The patch this binder covers on 1,4-dihydroxy-2-naphthoyl-CoA hydrolase, an enzyme from Cyanobacteriota, takes in the edge of a β-strand, the helical surface beside it and a loop toward the end of the chain. The binder is a 68-residue miniprotein. Every structure and binding outcome here comes from computation, not experiment.

Target sequence: MSFTYNRTVRFQDTDAAGVVYFANVLGICHEAYEESLEASSINLKDFFTNPSVAFPIVHASVDFLRPMFVGDKLLISLIPQKIGVEKFEITYEVTVAEVVVAKAITRHVCIDASSRSKQELPDEIVQWLETNRRDAEGAERRRSREIM

Starting binder: MEVVIVEVNGFKYEFRFHRTDNGIQRVEIDPLDDDDDDDVGALVAVAAARVYRDGDKVYEAKAFRVLQ

Modelled complex:
Amino acid sequence: MSFTYNRTVRFQDTDAAGVVYFANVLGICHEAYEESLEASSINLKDFFTNPSVAFPIVHASVDFLRPMFVGDKLLISLIPQKIGVEKFEITYEVTVAEVVVAKAITRHVCIDASSRSKQELPDEIVQWLETNRRDAEGAERRRSREIM
Amino acid sequence: MEVVIVEVNGFKYEFRFHRTDNGIQRVEIDPLDDDDDDDVGALVAVAAARVYRDGDKVYEAKAFRVLQ
């Protein structure tokens, strides 16, 4: 199974029209990313305040399929994928009552925090990527067998 | 498509908004410079922008939250 995160839409997530701002969708997805790291025993303080290595986001996109309102029960699934020796992407799917309401992608690059030069992904992150990819692949194989 | 350039901590980002009759359908955020090295240490700004699905306009983002 892919990693999932449950999140209720809060008033602070919405604009004057009562719908979630597009920028706040990325913030909500980032909560899921943080939860996934923690579920793999990665300490968030150490990760985000590491003086030697950082993983800035260098691309993001959001597709809005349906509006989200205060009180909606979001289920956010994410699948991280290594896309190079220094880079990974996360694909997010946001559902409300089993309906996909948004999709997002973020691309992350590993850098030396001091020099800000690109560098290879640390083993801990490669392990996080592999664990979450194996779980997603297992779920896909089960679904394919059931359809047959 | 509407484009907004936003500067955060000295880094510039291009926000591209794709609209239909139903409002904003897609937003893309990329660094303004396309050079791979210009992304080093850059954070993608998450805009607290006012974008209305039923509105006729896309408003320029005024405040951004930085994600990492």

At the start, the binder's third strand pairs with the target's edge through backbone hydrogen bonds to target A60, V62 and F64. Binder R26 forms a salt bridge with target D63, and binder D30 hydrogen-bonds to target H59. Several greasy side chains gather around target F22, while an aspartate-rich loop leads into the binder's helix near target R116 and K118.

Mutations are always in the binder. Each mutant is built on, and compared with, the current lead, meaning the best design so far.

Does F17M+V27I help, hurt or leave predicted binding alone?

Result: It is neutral, and the starting design stays. On the pairing strand, I27 keeps valine's contact with target F22 and backbone bond to target V62, and also reaches target F64. But M17 gives up the phenylalanine's hold on target F22, and the pose shifts. Gains and losses may simply cancel.

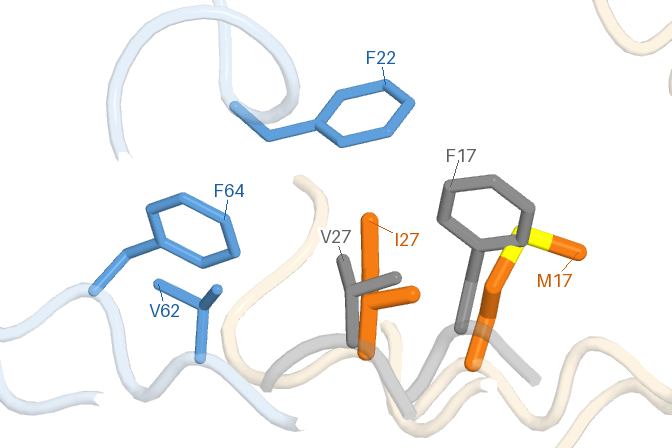
V27I and F17M near target F22, V62 and F64, with old side chains in gray, new ones in orange and target residues in blue. These views use one predicted model apiece and draw its polar contacts as dashes; some don't hold up in repeat predictions, and the text doesn't count them.

Would Q25H+D30P+L43V+L67K be worth keeping for predicted binding?

Result: No, it declines sharply. The model cannot place this mutant reliably, so only the old contacts offer clues. Proline at 30 cannot make the aspartate's hydrogen bond to target H59 and suits a strand poorly. Lysine puts a charge where L67 lay against target L26, H30 and I57. Either could be costly.

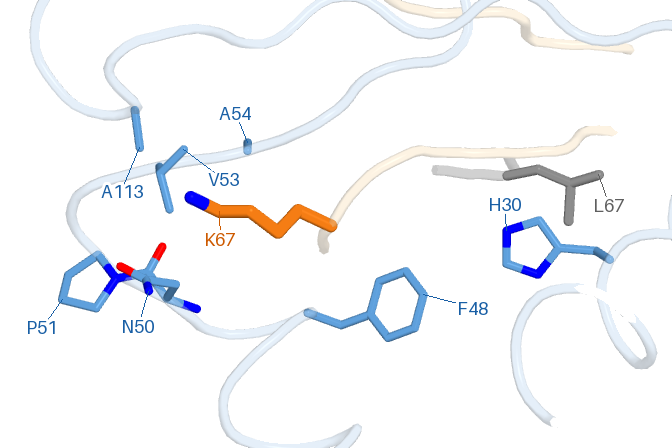
L67K near target H30, F48 and V53, with the mutant laid onto the earlier pose.

Is Q25F+R26F+V27A+L67Y predicted to bind worse than the current lead?

Result: Yes, far worse, with no dependable binding position. Three consecutive residues of the pairing strand change at once. F26 cannot form the salt bridge to target D63, and A27 offers target F22 less surface than valine did, though the blame cannot be divided.

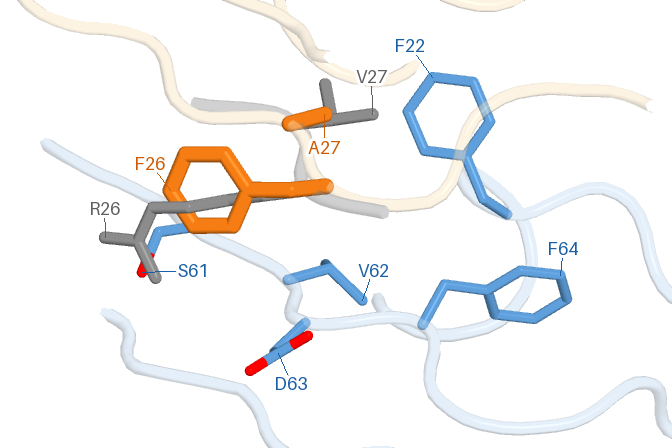
V27A and R26F beside target F22, V62, D63 and F64.

How does V27M+I29V+A49V+Q68K rate in the model: helpful, harmful or neutral?

Result: Neutral. The longer M27 touches target L26 and F64 as well as F22, and positions 27 and 29 keep their backbone bonds. Meanwhile, position 49 loses target F22, and the binder's tail loses its hydrogen bond to target H30. The strand seems to tolerate these hydrophobic swaps while its pairing survives.

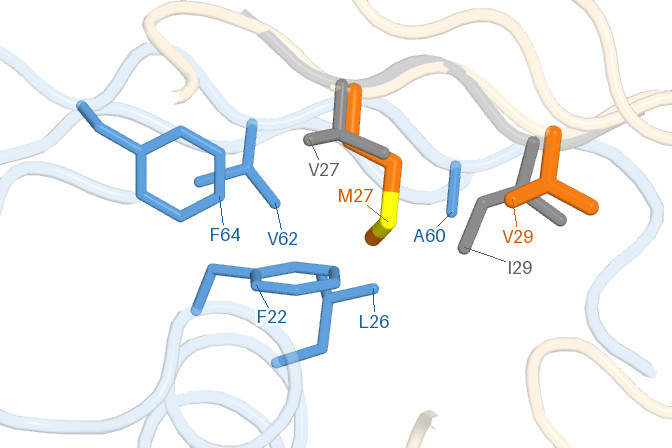
V27M and I29V among target F22, L26, A60, V62 and F64.

If A48M+Y52F were adopted, would expected binding benefit?

Result: Not especially; it barely changes. Neither original residue has a lasting contact with the target. F52, on the fourth strand, now rests on target Y21 and F22, while M48 in the helix just grazes target A23. Binder D37 gains a salt bridge to target K87 and binder L43 loses target P56. New contacts do not guarantee a better design.

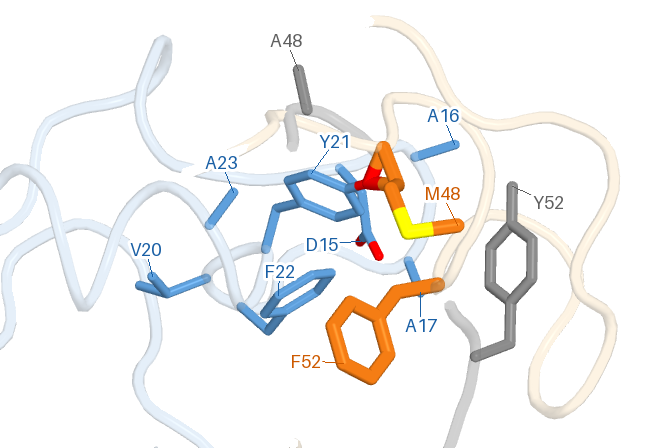
Y52F and A48M near target Y21, F22 and A23.

Does R26L+D39N fall behind the current lead in predicted binding?

Result: Yes, by a long way, and its placement is uncertain. D39N removes a charge from a loop residue lying against target V58. R26L removes the positive partner of target D63. The arginine has now been replaced in two badly scoring mutants, which makes the lost salt bridge the likelier cause.

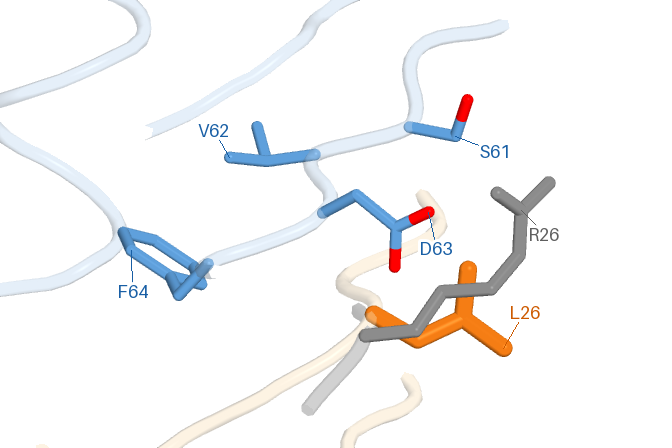
R26L across from target S61, V62, D63 and F64.

What is the forecast for D38K+D39V+A42D+A61I: better, worse or the same?

Result: Better, and all four mutations enter the new lead. The pose shifts. Where D39 touched only target V58, V39 nestles among target P56, V58, V109, I111 and K118, and its backbone hydrogen-bonds to target R116. Binder K38 now leans on target R116, binder D37 makes a backbone bond with target K118, and binder I61 reaches target F22. D42 has no persistent contact.

Valine plausibly suits this largely hydrophobic spot because burying an aspartate means stripping water from a charge. Still, the gain belongs to the set.

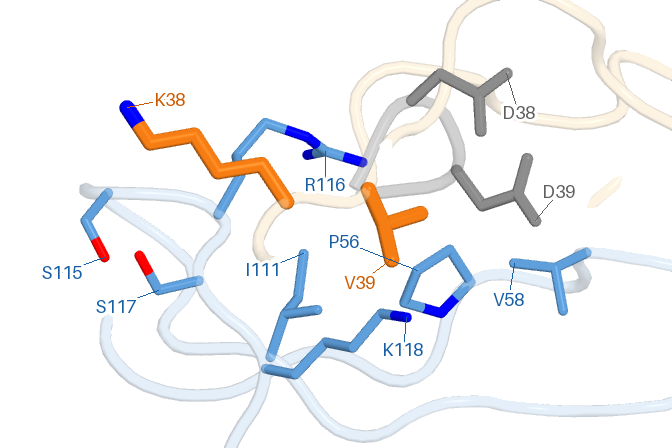
D39V and D38K beside target P56, V58, I111, R116 and K118.

Is E28N+P31L+G41W+E60I worth carrying forward, going by the prediction?

Result: No, binding is expected to decline. N28 gains a hydrogen bond to target S61, and W41 spreads over target A54, I111 and R116. However, the pose moves, binder D36 and D37 lose their backbone bonds to target K118, and positions 31 and 39 ease off target V58. The bulky tryptophan may be prying the loop out of place.

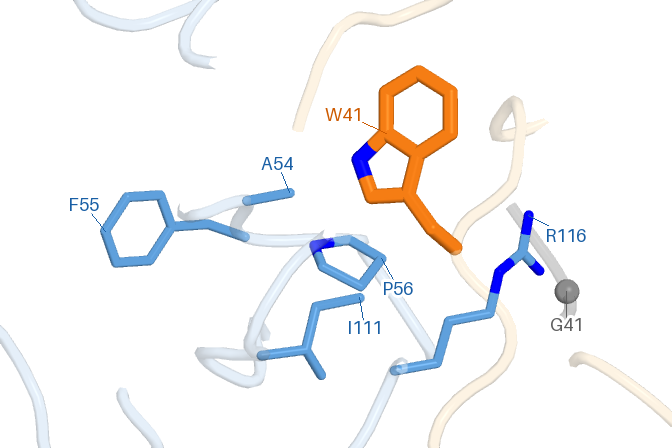
G41W near target A54, P56, I111 and R116, with the old binder laid onto the new pose.

Is R50Y+A63K a weaker predicted binder than the current lead?

Result: No, they are comparable, and the lead stays. In this lead, loop residues R50 and A63 only brush target Y21 and A23, respectively. Neither replacement holds on to the target, and although the pose shifts, there was apparently little to lose.

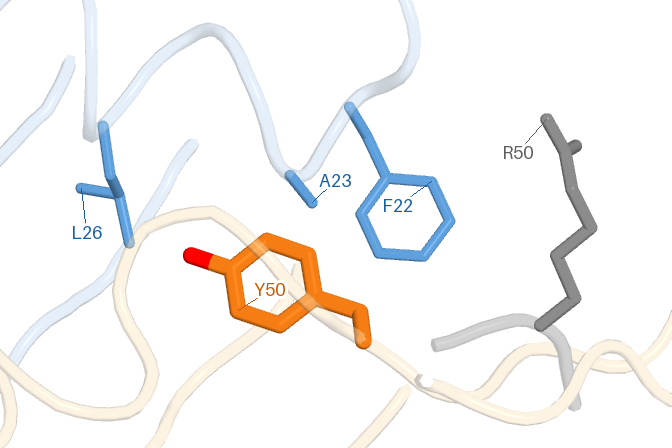
R50Y near target F22, A23 and L26, with the old binder laid onto the new pose.

Should D30T+D35W+D36E+L43A be expected to help, hurt or do neither?

Result: It hurts. T30 preserves the hydrogen bond to target H59, and W35 finds target R116. But A43 loses the helix leucine's packing against target I57, H59 and A60. The pose shifts, and positions 36 and 37 again lose their backbone bonds to target K118. A shortened helix side chain and a displaced loop are both plausible costs.

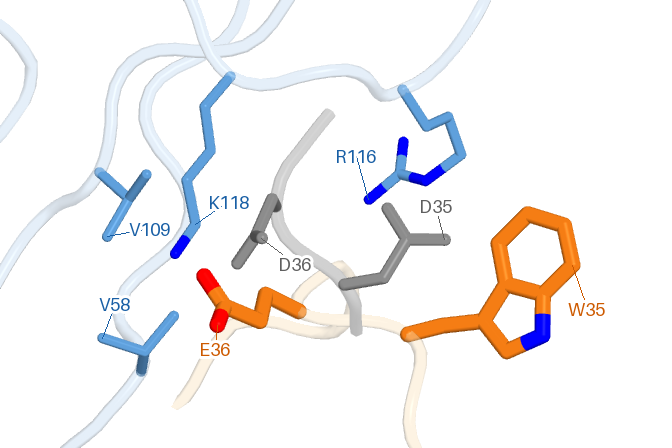
D35W and D36E near target V58, V109, R116 and K118, with the old binder laid onto the new pose.

Would adopting D34W+K62S pay off in modelled binding?

Result: Not really; it hardly moves, so neither mutation is kept. Both are in loops. D34 only skimmed target V58, K62 lay against target Y21, and neither replacement settles on the target. New contacts elsewhere, including binder F15 with target F22, may make up the difference.

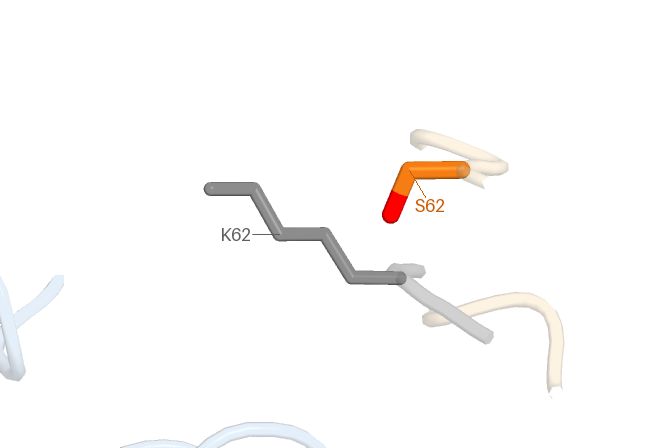
K62S, with the old binder laid onto the new pose and no target residue close enough to draw.

Does E28F+P31Q+K62R+F64Q come out worse than the current lead in the prediction?

Result: Yes, much worse, and no convincing pose emerges. The binder's own F64, in a loop, had covered target L26 and I57, a greasy surface that polar glutamine should suit less well. Binder P31 had also rested on target V58. With no reliable structure, the cause remains open.

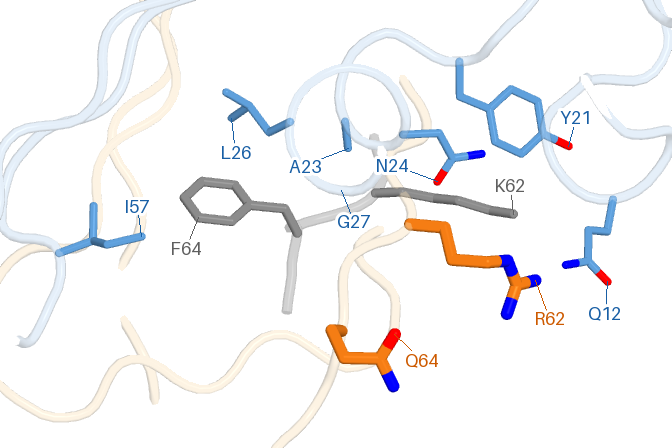
F64Q and K62R near target Y21, L26 and I57, with the mutant laid onto the earlier pose.

Is the computed effect of R26F+K38R+I61L+Q68K helpful, harmful or neutral?

Result: Very harmful, with no trustworthy placement. K38R and I61L are conservative swaps at contacts with target R116 and F22, and Q68K has appeared in a neutral mutant. That points toward R26F and the missing salt bridge to target D63, although position 26 is never changed alone.

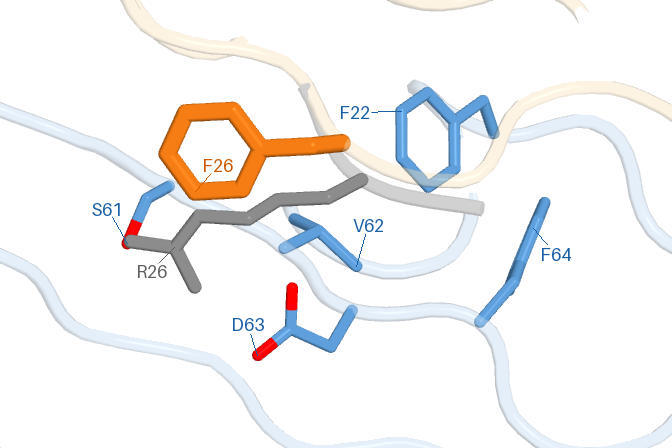
R26F near target S61, V62, D63 and F64.

If L43I were adopted, would the prediction justify keeping it?

Result: Yes, predicted binding improves, and this becomes the current lead. As a lone mutation, it earns the credit. Isoleucine keeps leucine's packing on target I57, H59 and A60, and adds target V58 and a backbone hydrogen bond to target I57. Further away, binder R50 gains a hydrogen bond to target N24. Moving the side chain's branch closer to the backbone probably lets the helix sit more snugly against the target strand.

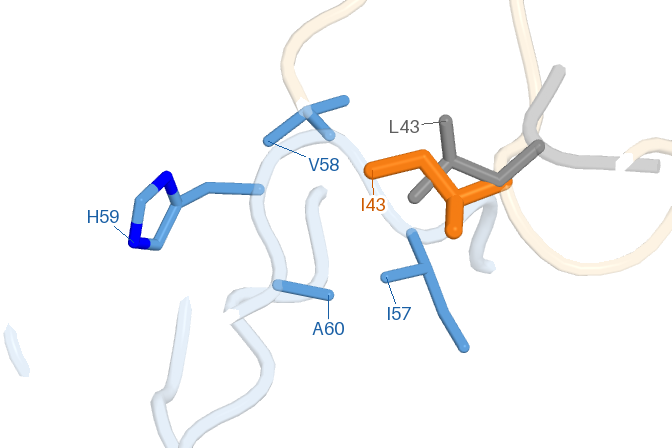
L43I against target I57, V58, H59 and A60.

Is F17M+D30R+P31L+G41A expected to bind less well than the current lead?

Result: Yes, far less well. R30 lies against target H59 without the aspartate's hydrogen bond, and M17 drifts from target F22. Binder I43 loses target A60, while binder D42 and R50 lose their hydrogen bonds to target I57 and N24. L31 does gain a backbone bond to target V58, and binder E28 takes up a hydrogen bond to target H59, so the contacts do not fully explain so large a drop.

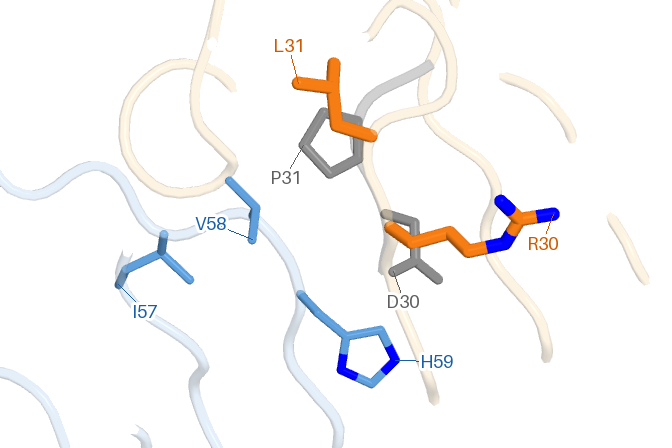
D30R and P31L beside target I57, V58 and H59.

How does the model rate P31N+V40Y: a gain, a loss or a draw?

Result: A gain, and both mutations join the lead. N31 keeps proline's contact with target V58 and adds a backbone hydrogen bond to it, extending the strand pairing. Unlike proline, asparagine has a backbone NH to donate. Y40, like the valine before it, merely brushes target R116. The pose shifts, with binder I24 gaining target F64 and binder R50 losing target N24.

The longer pairing is a tempting explanation, but both P31L mutants lost ground, one despite making that bond. Removing proline is no guarantee.

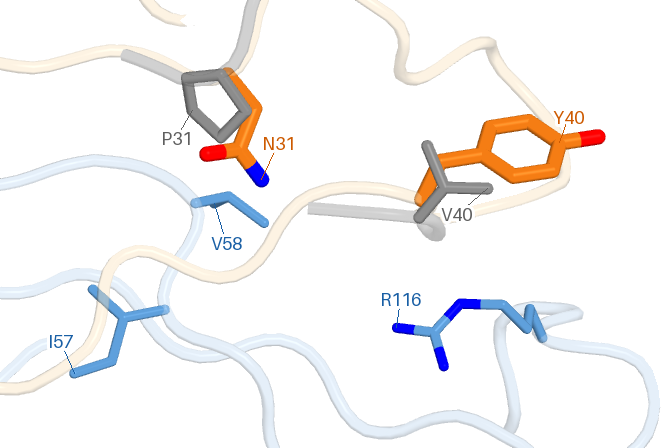
P31N and V40Y near target I57, V58 and R116.

Would V4E+D36S+A47V+E60N be worth adopting for predicted binding?

Result: Yes, it improves, and all four carry forward. On the binder's helix, V47 reaches target L26 where alanine made no lasting contact, and binder V44 meets target H30 as the pose adjusts. S36 gives up the backbone bond to target K118, so that particular bond looks dispensable. Positions 4 and 60 stay off the interface. Closer helix packing is the most visible explanation, though it is not isolated.

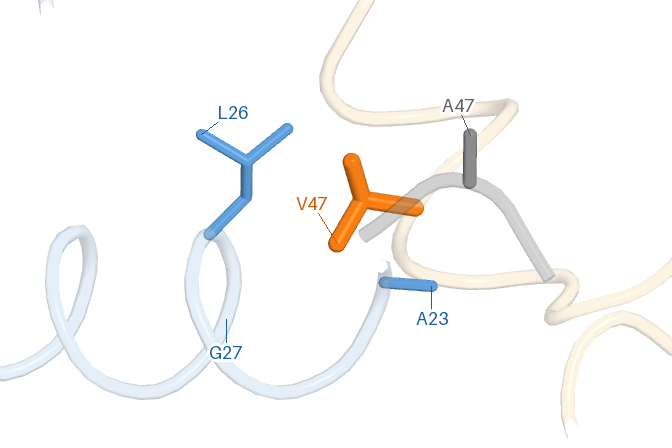
A47V facing target A23, L26 and G27.

Is D34E+R50F worse at binding than the current lead, as modelled?

Result: Yes, far worse. E34 gains salt bridges to target K87 and R107, packing on target V58 and a backbone bond to target K118. But in this lead, binder R50 hydrogen-bonds to target N24 and the backbone of target Q12, and phenylalanine does neither. Binder F15 and V44 also lose target F22 and H30.

R50Y was tolerated in a mutant made when the arginine hardly touched the target, which suggests that its value depends on the pose around it.

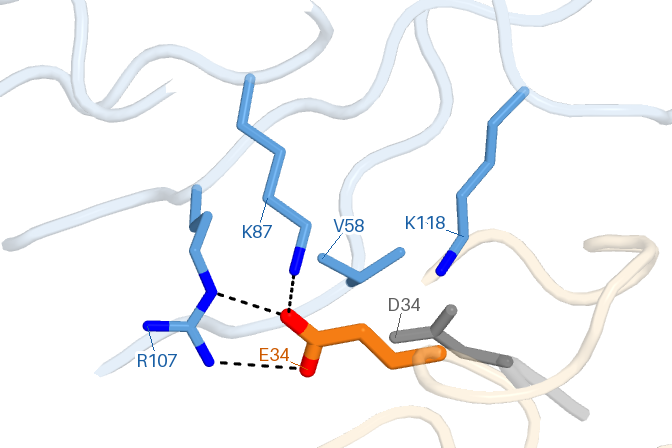
D34E among target V58, K87, R107 and K118.

The best design overall is the lead that carries V4E+P31N+D36S+D38K+D39V+V40Y+A42D+L43I+A47V+E60N+A61I. It is predicted to bind far better than the starting design, with a confidently modelled interface.

Final binder: MEVEIVEVNGFKYEFRFHRTDNGIQRVEIDNLDDDSDKVYGDIVAVVAARVYRDGDKVYNIKAFRVLQ

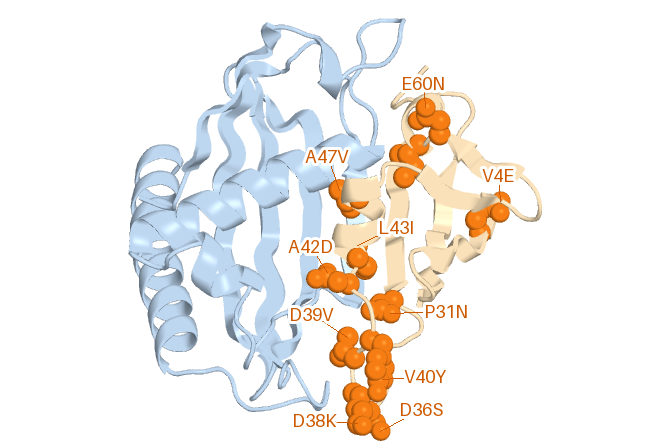
The whole final complex, with the target in pale blue, the binder in pale orange and side chains that differ from the start as orange spheres.

So what does this target want? The predictions favor a strand paired along its exposed edge, with binder positions 25, 27, 29 and 31 making backbone bonds to target F64, V62, A60 and V58. Along that strand, they favor arginine at 26 opposite target D63, a hydrophobic residue at 27, a small hydrogen-bonding side chain at 30 for target H59, and asparagine at 31.

Around it, they favor compact, branched hydrophobic residues: binder V39 among target P56, V58, V109 and I111, binder I43 against target residues 57 to 60, and binder V44 and V47 against target H30 and L26. Binder F15 and F17 cover target F22. Polar contacts secure the margins, with the binder's loop backbone bonding to target R116 and K118, and binder R50 reaching target Q12 and N24. Of these choices, only isoleucine at 43 was tested alone.

The predictions argue against replacing R26, stripping R50 of its hydrogen bonds once they have formed, putting proline or arginine at 30, shrinking 43 to alanine, or adding loop bulk that disturbs the pairing with target K118. Extra contacts, even salt bridges, often fail to pay when established ones are lost along the way.